# Editing a minibinder against a FeoA domain protein

The target is a ferrous iron transporter FeoA domain-containing protein from Acidobacteriota, possibly a single domain of it.

Target sequence: MNGDWQARETTTHQDHVIAHVIGASALGYFVFDEALYILLDIGFVWMIFVDCEMGLLPHPVAVNELEIAEPLRNQIKADIDLLLSDKVSPDGLSQLIQTPVGCQIKEVSFFGQGNRRRLIITGEAASLAIETSLTTAEIQVYGL

Starting minibinder, 85 residues: RLSMEEYFRRLRELYSDELEEAYDLLEEEFPDPEIRIITVTKVGDTVMISFIFRYDGRKYLLSFVFEDDDDGVYLVEIELFKLPN

Predicted starting complex, target first:
């Protein structure tokens, strides 16, 4: 039953990463190689890994440190420039999916249900949900 | 106003002794690791130095948590996570 999602305790690492991103706005995201990459308006990428033991595990990195091919990295950088400029509609993005408007992060919460994991980023006006299964590692992202 | 790249560079410089300490501890436990990502972040008085690396065909995240207060910078916690990749 979906109502049986259980809140999961966070580690010291997760608490630090979460505290580091509170107040930032999520601009857009992409999924690559079993990780979710969220672009923040504070100028770096928040990587969320599928953790075999604990579900999604957030870890901040710089765009230049991403383990992705240079053409893809350049496309992500171009998408970031478009999002920060407000000059082009979201349909002009090549790789990023724009997050819901007003997703200034207030809280990050972790939940589990059997082999399923859910992370909810609660924003000021909108929220973002990330779900995965420890069995498949497929990541689904949707607005709330 | 500092860019995030300059922010990370300044943190690595400011905590270079702690970075060296963390790396030495990492290499003691995992000799000759293939380092993929090194992250230094600070929230309040807490400084975290993290390594994403491969060792013996497996990928790991090792986080070193330091407290930076008036008395100095002290290692207070080490956490290891096995990553799926």
């Amino acid at each position: 039953m979906n109502g049986d999602w259980q809140a999961r305790e966070t580690t010291t690492h997760q608490d630090h990463v979460i505290a580091h991103v509170i107040g930032a706005s999520a601009l857009g995201y992409f999924v690559f190689d079993e990780a979710l990459y969220i672009l923040l308006d504070i100028g770096f990428v928040w990587m969320i890994f599928v953790d075999c033991e604990m579900g999604l595990l957030p870890h901040p990195v710089a765009v230049n440190e991403l383990e992705i091919a240079e053409p893809l990295r350049n496309q992500i950088k171009a998408d970031i420039d478009l999002l920060l400029s407000d000059k082009v509609s979201p349909d002009g993005l090549s790789q990023l999916i724009q997050t819901p408007v007003g997703c200034q992060i207030k809280e990050v919460s972790f939940f589990g249900q059997g082999n399923r994991r859910r992370l909810i980023i609660t924003g000021e006006a909108a929220s973002l949900a990330i779900e995965t299964s420890l069995t498949t590692a497929e990541i689904q992202v949707y607005g709330l | 106003r500092l860019s995030m790249e300059e922010y990370f560079r300044r943190l690595r410089e400011l905590y270079s002794d702690e970075l060296e300490e963390a790396y030495d501890l990492l290499e003691e436990e995992f000799p000759d690791p293939e380092i993929r990502i090194i992250t230094v972040t600070k929230v309040g008085d807490t400084v975290m130095i993290s390594f994403i690396f491969r060792y013996d065909g497996r990928k790991y995240l090792l986080s070193f948590v330091f407290e930076d207060d008036d008395d100095g910078v002290y290692l207070v916690e080490i956490e290891l996570f096995k990553l799926p990749n």

The site on the target combines a histidine-rich helix (Thr12, His13, His16, His20) with strands carrying Phe49, Leu57, His59 and Val61, bordered by acidic loops. The starting binder lays four strands across this surface, and its Arg36 and Lys59 form salt bridges with target Glu67. All structures here are modeled, so every effect on binding is a prediction rather than a measurement.

## T41H

This mutant ranks worse than the start. Binder Thr41, in the first strand, hydrogen-bonds to target His16 and rests against His20. Histidine keeps the bond but packs against target His16 and His59 instead, suggesting that a compact side chain fits better among these rings.

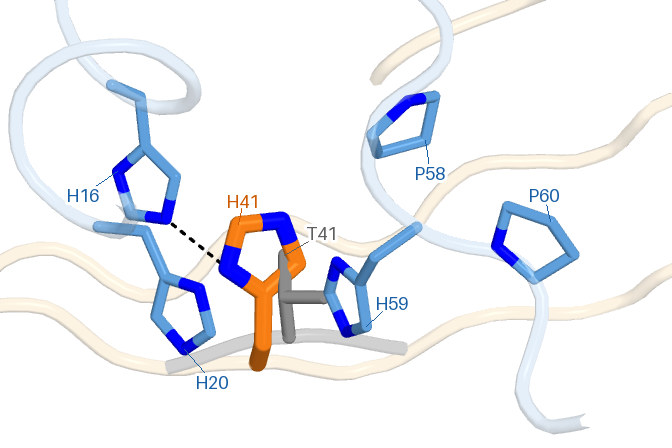
T41H with target His16, His20, Pro58, His59 and Pro60, showing the old side chain in gray, the new one in orange and target residues in blue. Throughout, dashed lines are the polar contacts of just the one model drawn; only those that persist from model to model count as bonds in the text.

## K42G and M48T

The pair ranks far worse than the start. Binder Met48, in the second strand, lies against target His13 and His16, while binder Lys42 only grazes the same helix. The mutant cannot be placed reliably on the target. Threonine may lack methionine's reach and glycine may loosen the first strand, but their effects cannot be separated.

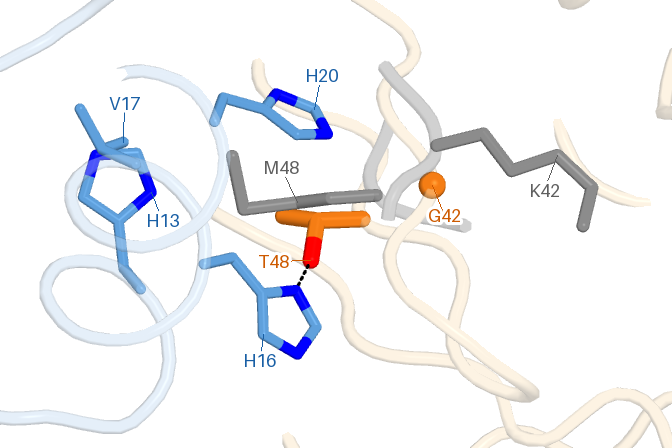
M48T and K42G with target His13, His16, Val17 and His20.

## N85R

The ranking is essentially unchanged, and the start stays in place. The binder's terminal Asn85 only brushes target Asp33, and arginine finds no lasting partner despite the acidic residues nearby.

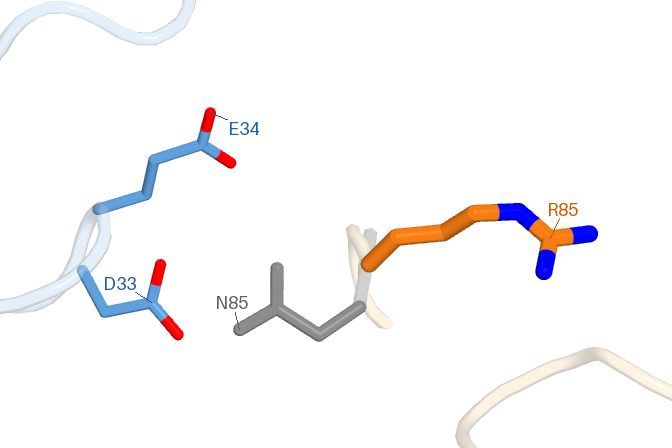
N85R with target Asp33 and Glu34.

## I37F

Against the start, I37F ranks far worse. Binder Ile37, in the first strand, makes a hydrophobic contact with target Val61. With phenylalanine there is no dependable model of the complex, possibly because the ring is too large for the space.

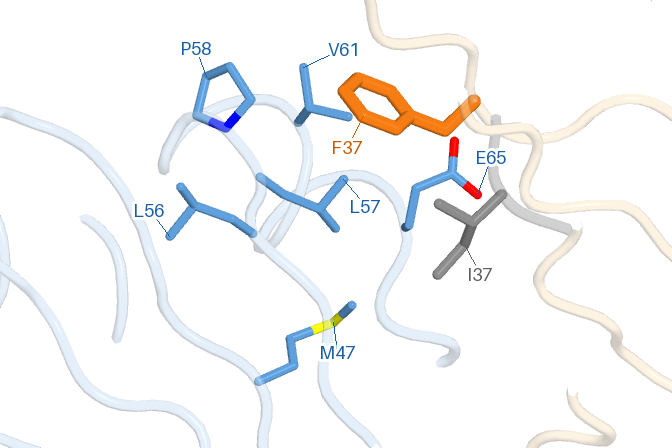
I37F with target Met47, Leu57, Val61 and Glu65.

## K42Y and S63N

This mutant also ranks far worse than the start. Binder Ser63, in the third strand, hydrogen-bonds to target His13 and sits against it, whereas binder Lys42 is peripheral. The mutant's placement is too uncertain to reveal new contacts. Asparagine may be too long for serine's bond, though the tyrosine could also be responsible.

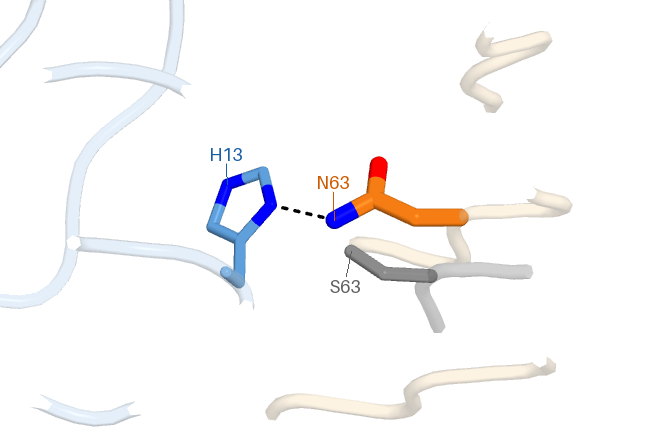
S63N with target His13.

## E79P

Proline here ranks far worse than the starting glutamate. Binder Glu79, in the fourth strand, hydrogen-bonds to the backbone of target Thr12 and His13, at the beginning of a helix, where exposed amides suit a carboxylate. Proline only skims His13, and binder Thr39, Ser63 and Phe81 also lose packing, perhaps because the strand distorts.

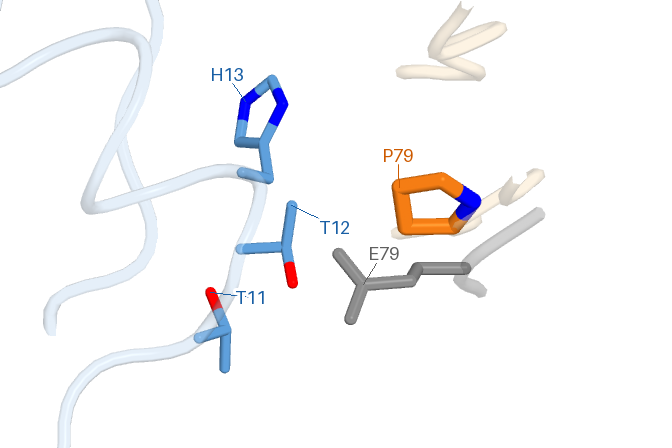
E79P with target Thr11, Thr12 and His13.

## K82R

K82R ranks better than the start and becomes the best design so far. Binder Lys82, in the fourth strand, hardly reaches target Asp51, and arginine only brushes Asp51 and Cys52. Elsewhere, binder Glu5 gains a hydrogen bond to target Asn64, and binder Leu61 meets target His59. The arginine's own contacts do not explain the gain.

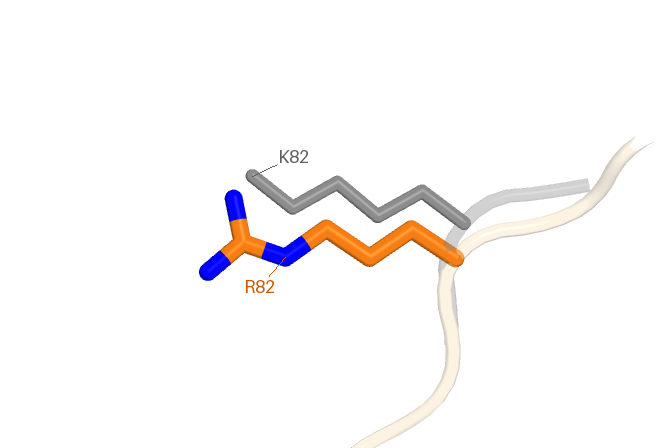
K82R, with no target residue near enough to draw.

## E5A and F66Y

These edits rank far worse than the K82R design. Alanine removes the bond from Glu5, in the binder's first helix, to target Asn64. Binder position 66 makes no stable target contact with either ring. The binder shifts, gaining contacts with target Glu65, Leu57 and Glu67 while its helix loses packing against target Gly43, Phe44 and Ala62. A loosened helix may be the cost, though neither edit is isolated.

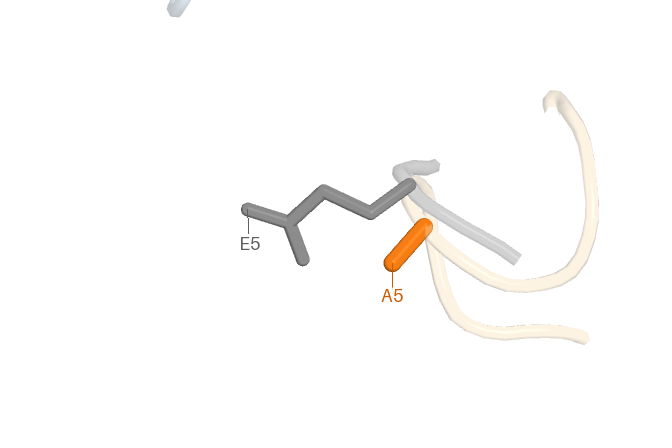
E5A, with the old binder overlaid on the new pose and no target residue near enough to draw.

## E79F

The mutant ranks far worse than the best design so far. Binder Phe79 covers target Thr11, Thr12 and His13 but cannot make glutamate's bond to the His13 backbone. The binder's first helix also loses contacts with target Ala62, Asn64 and Glu65. Added packing appears to be a poor trade for that polar anchor.

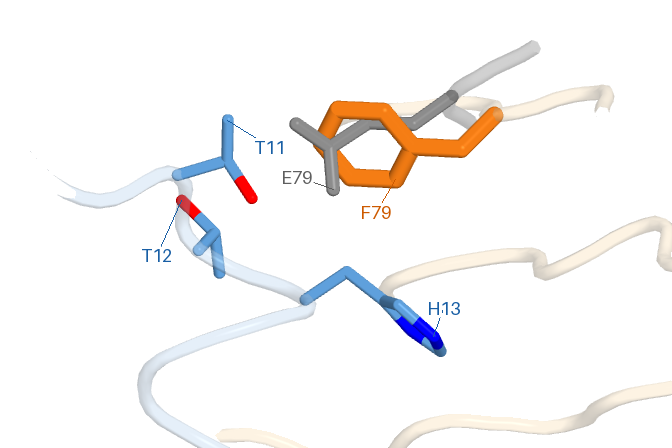
E79F with target Thr11, Thr12 and His13.

## V65F and E77Q

Together these rank better than the K82R design, and both are carried forward. Binder Val65, in the third strand, reaches only target Thr12, while phenylalanine extends over His13 and His16 too. Binder Gln77 retains glutamate's hydrogen bond and packing with target Thr12. Binder Met48 and Glu79 also pick up target Val17 and Thr11, respectively. Broader coverage of the helix plausibly helps, as might removing a negative charge near an acidic target.

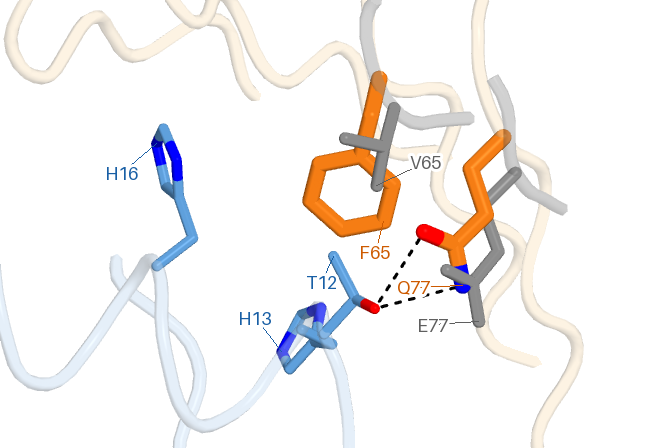
V65F and E77Q with target Thr12, His13 and His16.

## S50A and E79R

Compared with the best design so far, this pair ranks far worse. Binder Arg79 leans on target His13 but loses glutamate's backbone bonds, and a positive charge generally suits the beginning of a helix poorly. Alanine removes only the faint contacts of binder Ser50 with target His13 and His59. Packing against target Phe44, His59 and Val61 also thins elsewhere. Arginine is the likelier cause, though it is not tested alone.

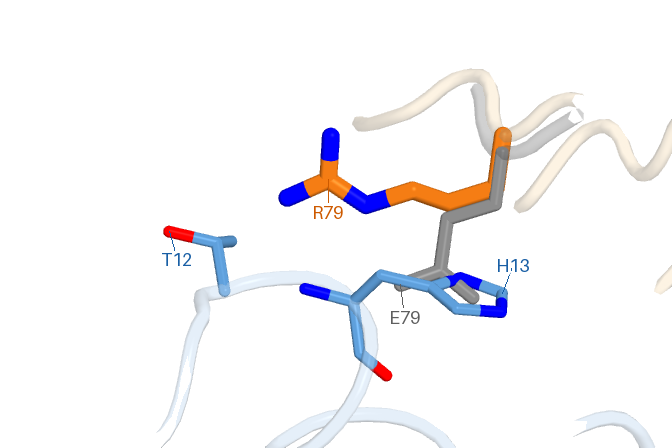
E79R with target Thr12 and His13, the old binder overlaid on the new pose.

## R12H and F65Y

This mutant ranks worse than the best design so far. In the binder's first helix, histidine gives up Arg12's salt bridge to target Glu65. Binder Tyr65 keeps the ring's packing and adds hydrogen bonds to target His13, while binder Glu79 loses touch with target Thr11. The new bonds may not repay the lost salt bridge, or burying the hydroxyl may carry its own cost.

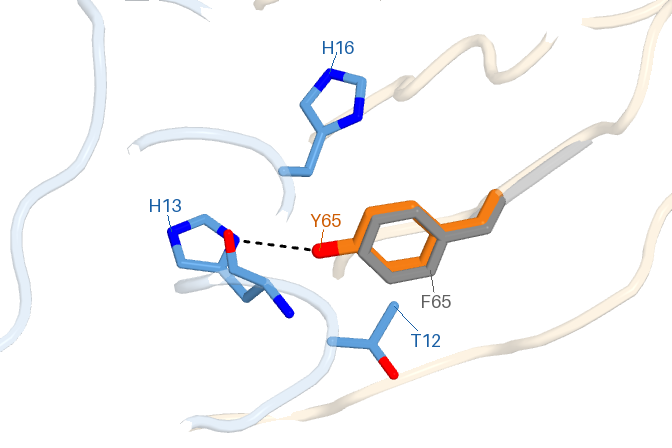
F65Y with target Thr12, His13 and His16.

## M4G and E79Y

The combination ranks worse, leaving the best design so far unchanged. Met4, in the binder's first helix, nestles against target Gly43, Phe44, Ala62 and Val63, whereas glycine offers just a backbone bond to Gly43. Binder Tyr79 covers target Thr11 through His13 and hydrogen-bonds to Thr12, but lacks glutamate's backbone bonds. Binder Ser50 gains a bond to target His59, while other packing against His59 and His13 is lost. Either edit could account for the decline.

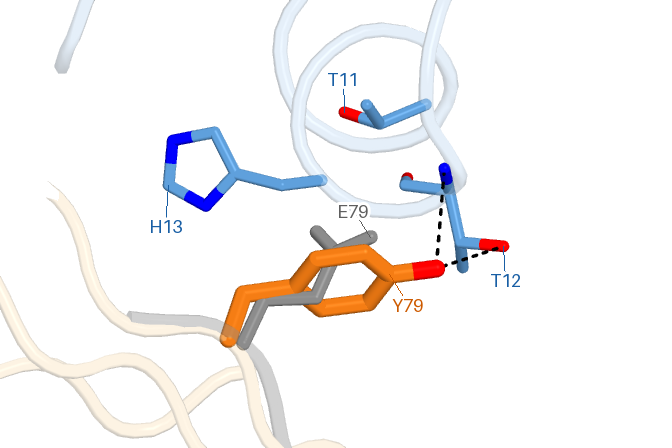
E79Y with target Thr11, Thr12 and His13.

## L61F and F81R

Here the mutant ranks far worse than the best design so far. Binder Phe61 contacts target His13 and His59, as leucine does. In the binder's fourth strand, Arg81 abandons phenylalanine's contacts with target Thr11, His13 and Leu57 for a salt bridge to Asp51 and packing against Met54. Binder Ile52 and Glu79 lose packing too. The salt bridge may not replace the aromatic contacts, and crowding by binder Phe61 remains possible.

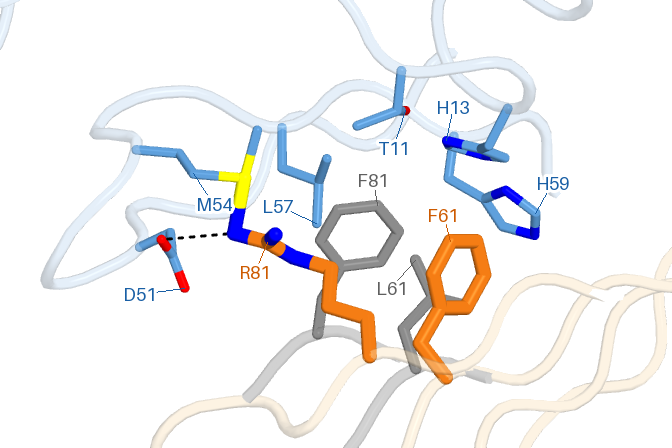
F81R and L61F with target Thr11, His13, Asp51, Met54, Leu57 and His59.

## L83K and P84V

These edits to the binder's tail rank better than the best design so far, and both are kept. Lys83 preserves leucine's contact with target Phe49 and adds a salt bridge to Glu34. Binder Val84, which has the amide hydrogen that proline lacks, forms a backbone bond with target Val50 and extends its packing to Cys52. Binder Arg82 gains a backbone bond to target Asp51. These additions seem to outweigh packing lost by binder Val43 and Ile52, though neither edit can take sole credit.

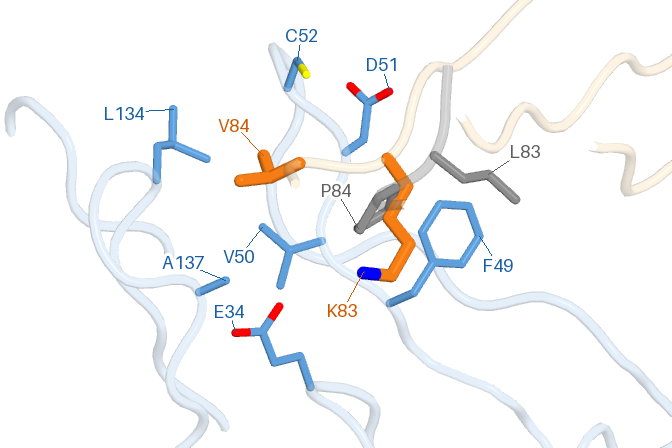
P84V and L83K with target Glu34, Phe49, Val50, Asp51 and Cys52.

## K42E and L62M

The mutant ranks about level with the best design so far and is not adopted. Binder Glu42, like lysine, only grazes target His16 and His20, and binder position 62 stays out of steady contact. New packing against target Met47, Phe49 and Pro60 may offset the loss of the salt bridge to Glu34.

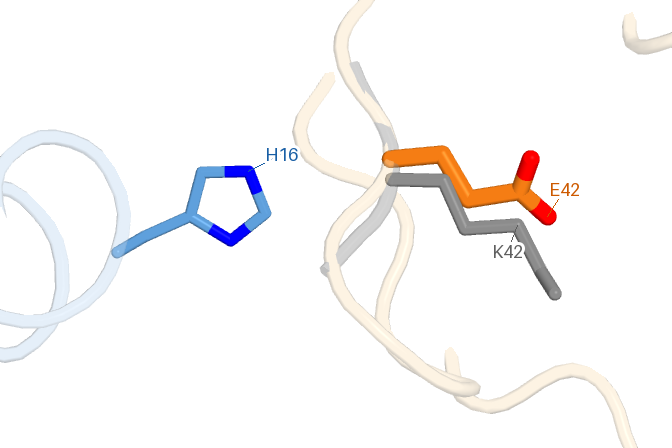
K42E with target His16.

## The final design

The overall best design carries V65F, E77Q, K82R, L83K and P84V. It ranks far better than the start, and its interface is predicted with confidence.

Final sequence: RLSMEEYFRRLRELYSDELEEAYDLLEEEFPDPEIRIITVTKVGDTVMISFIFRYDGRKYLLSFFFEDDDDGVYLVQIELFRKVN

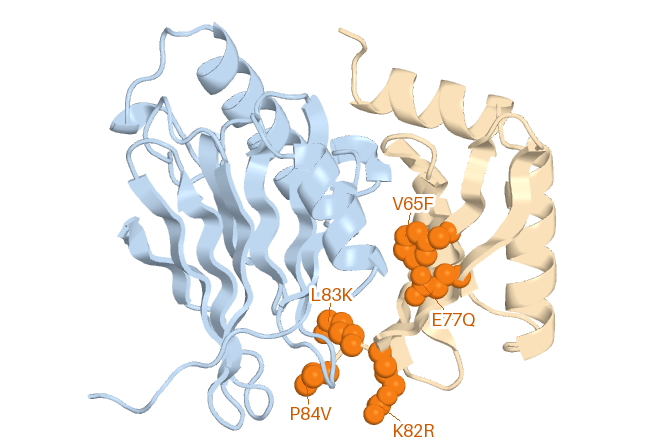
The final complex, with the target in pale blue, the binder in pale orange and side chains that differ from the start as orange spheres.

## What this target wants from a binder

Along the target's histidine-rich helix, the predictions favor close packing held by polar anchors. The clearest preference is binder Glu79, bonded to the backbone of target Thr12 and His13: every mutant carrying proline, phenylalanine, arginine or tyrosine there ranks worse or far worse. Around it, the favored binder has small hydroxyl side chains at 41 and 63, a long hydrophobic one at 48, and Phe65 together with Gln77.

Over the target's strands, the models favor aliphatic binder residues at 37 and 61 and an aromatic ring at 81. At one edge, binder Met4 supplies packing, while Glu5 and Arg12 pair with target Asn64 and Glu65. At the other, the binder's Arg82, Lys83 and Val84 provide backbone bonds along target Val50 to Cys52 and a positive charge for Glu34.

The predictions argue against extra bulk at binder positions 37 and 41 and, less directly because those edits come in pairs, against shortening Met4, Glu5 or Met48 or replacing Arg12, Ser63 or Phe81. Changing charge at the peripheral binder positions 42 and 85 shows no predicted benefit. In these models, new contacts tend to pay off when the existing anchors survive.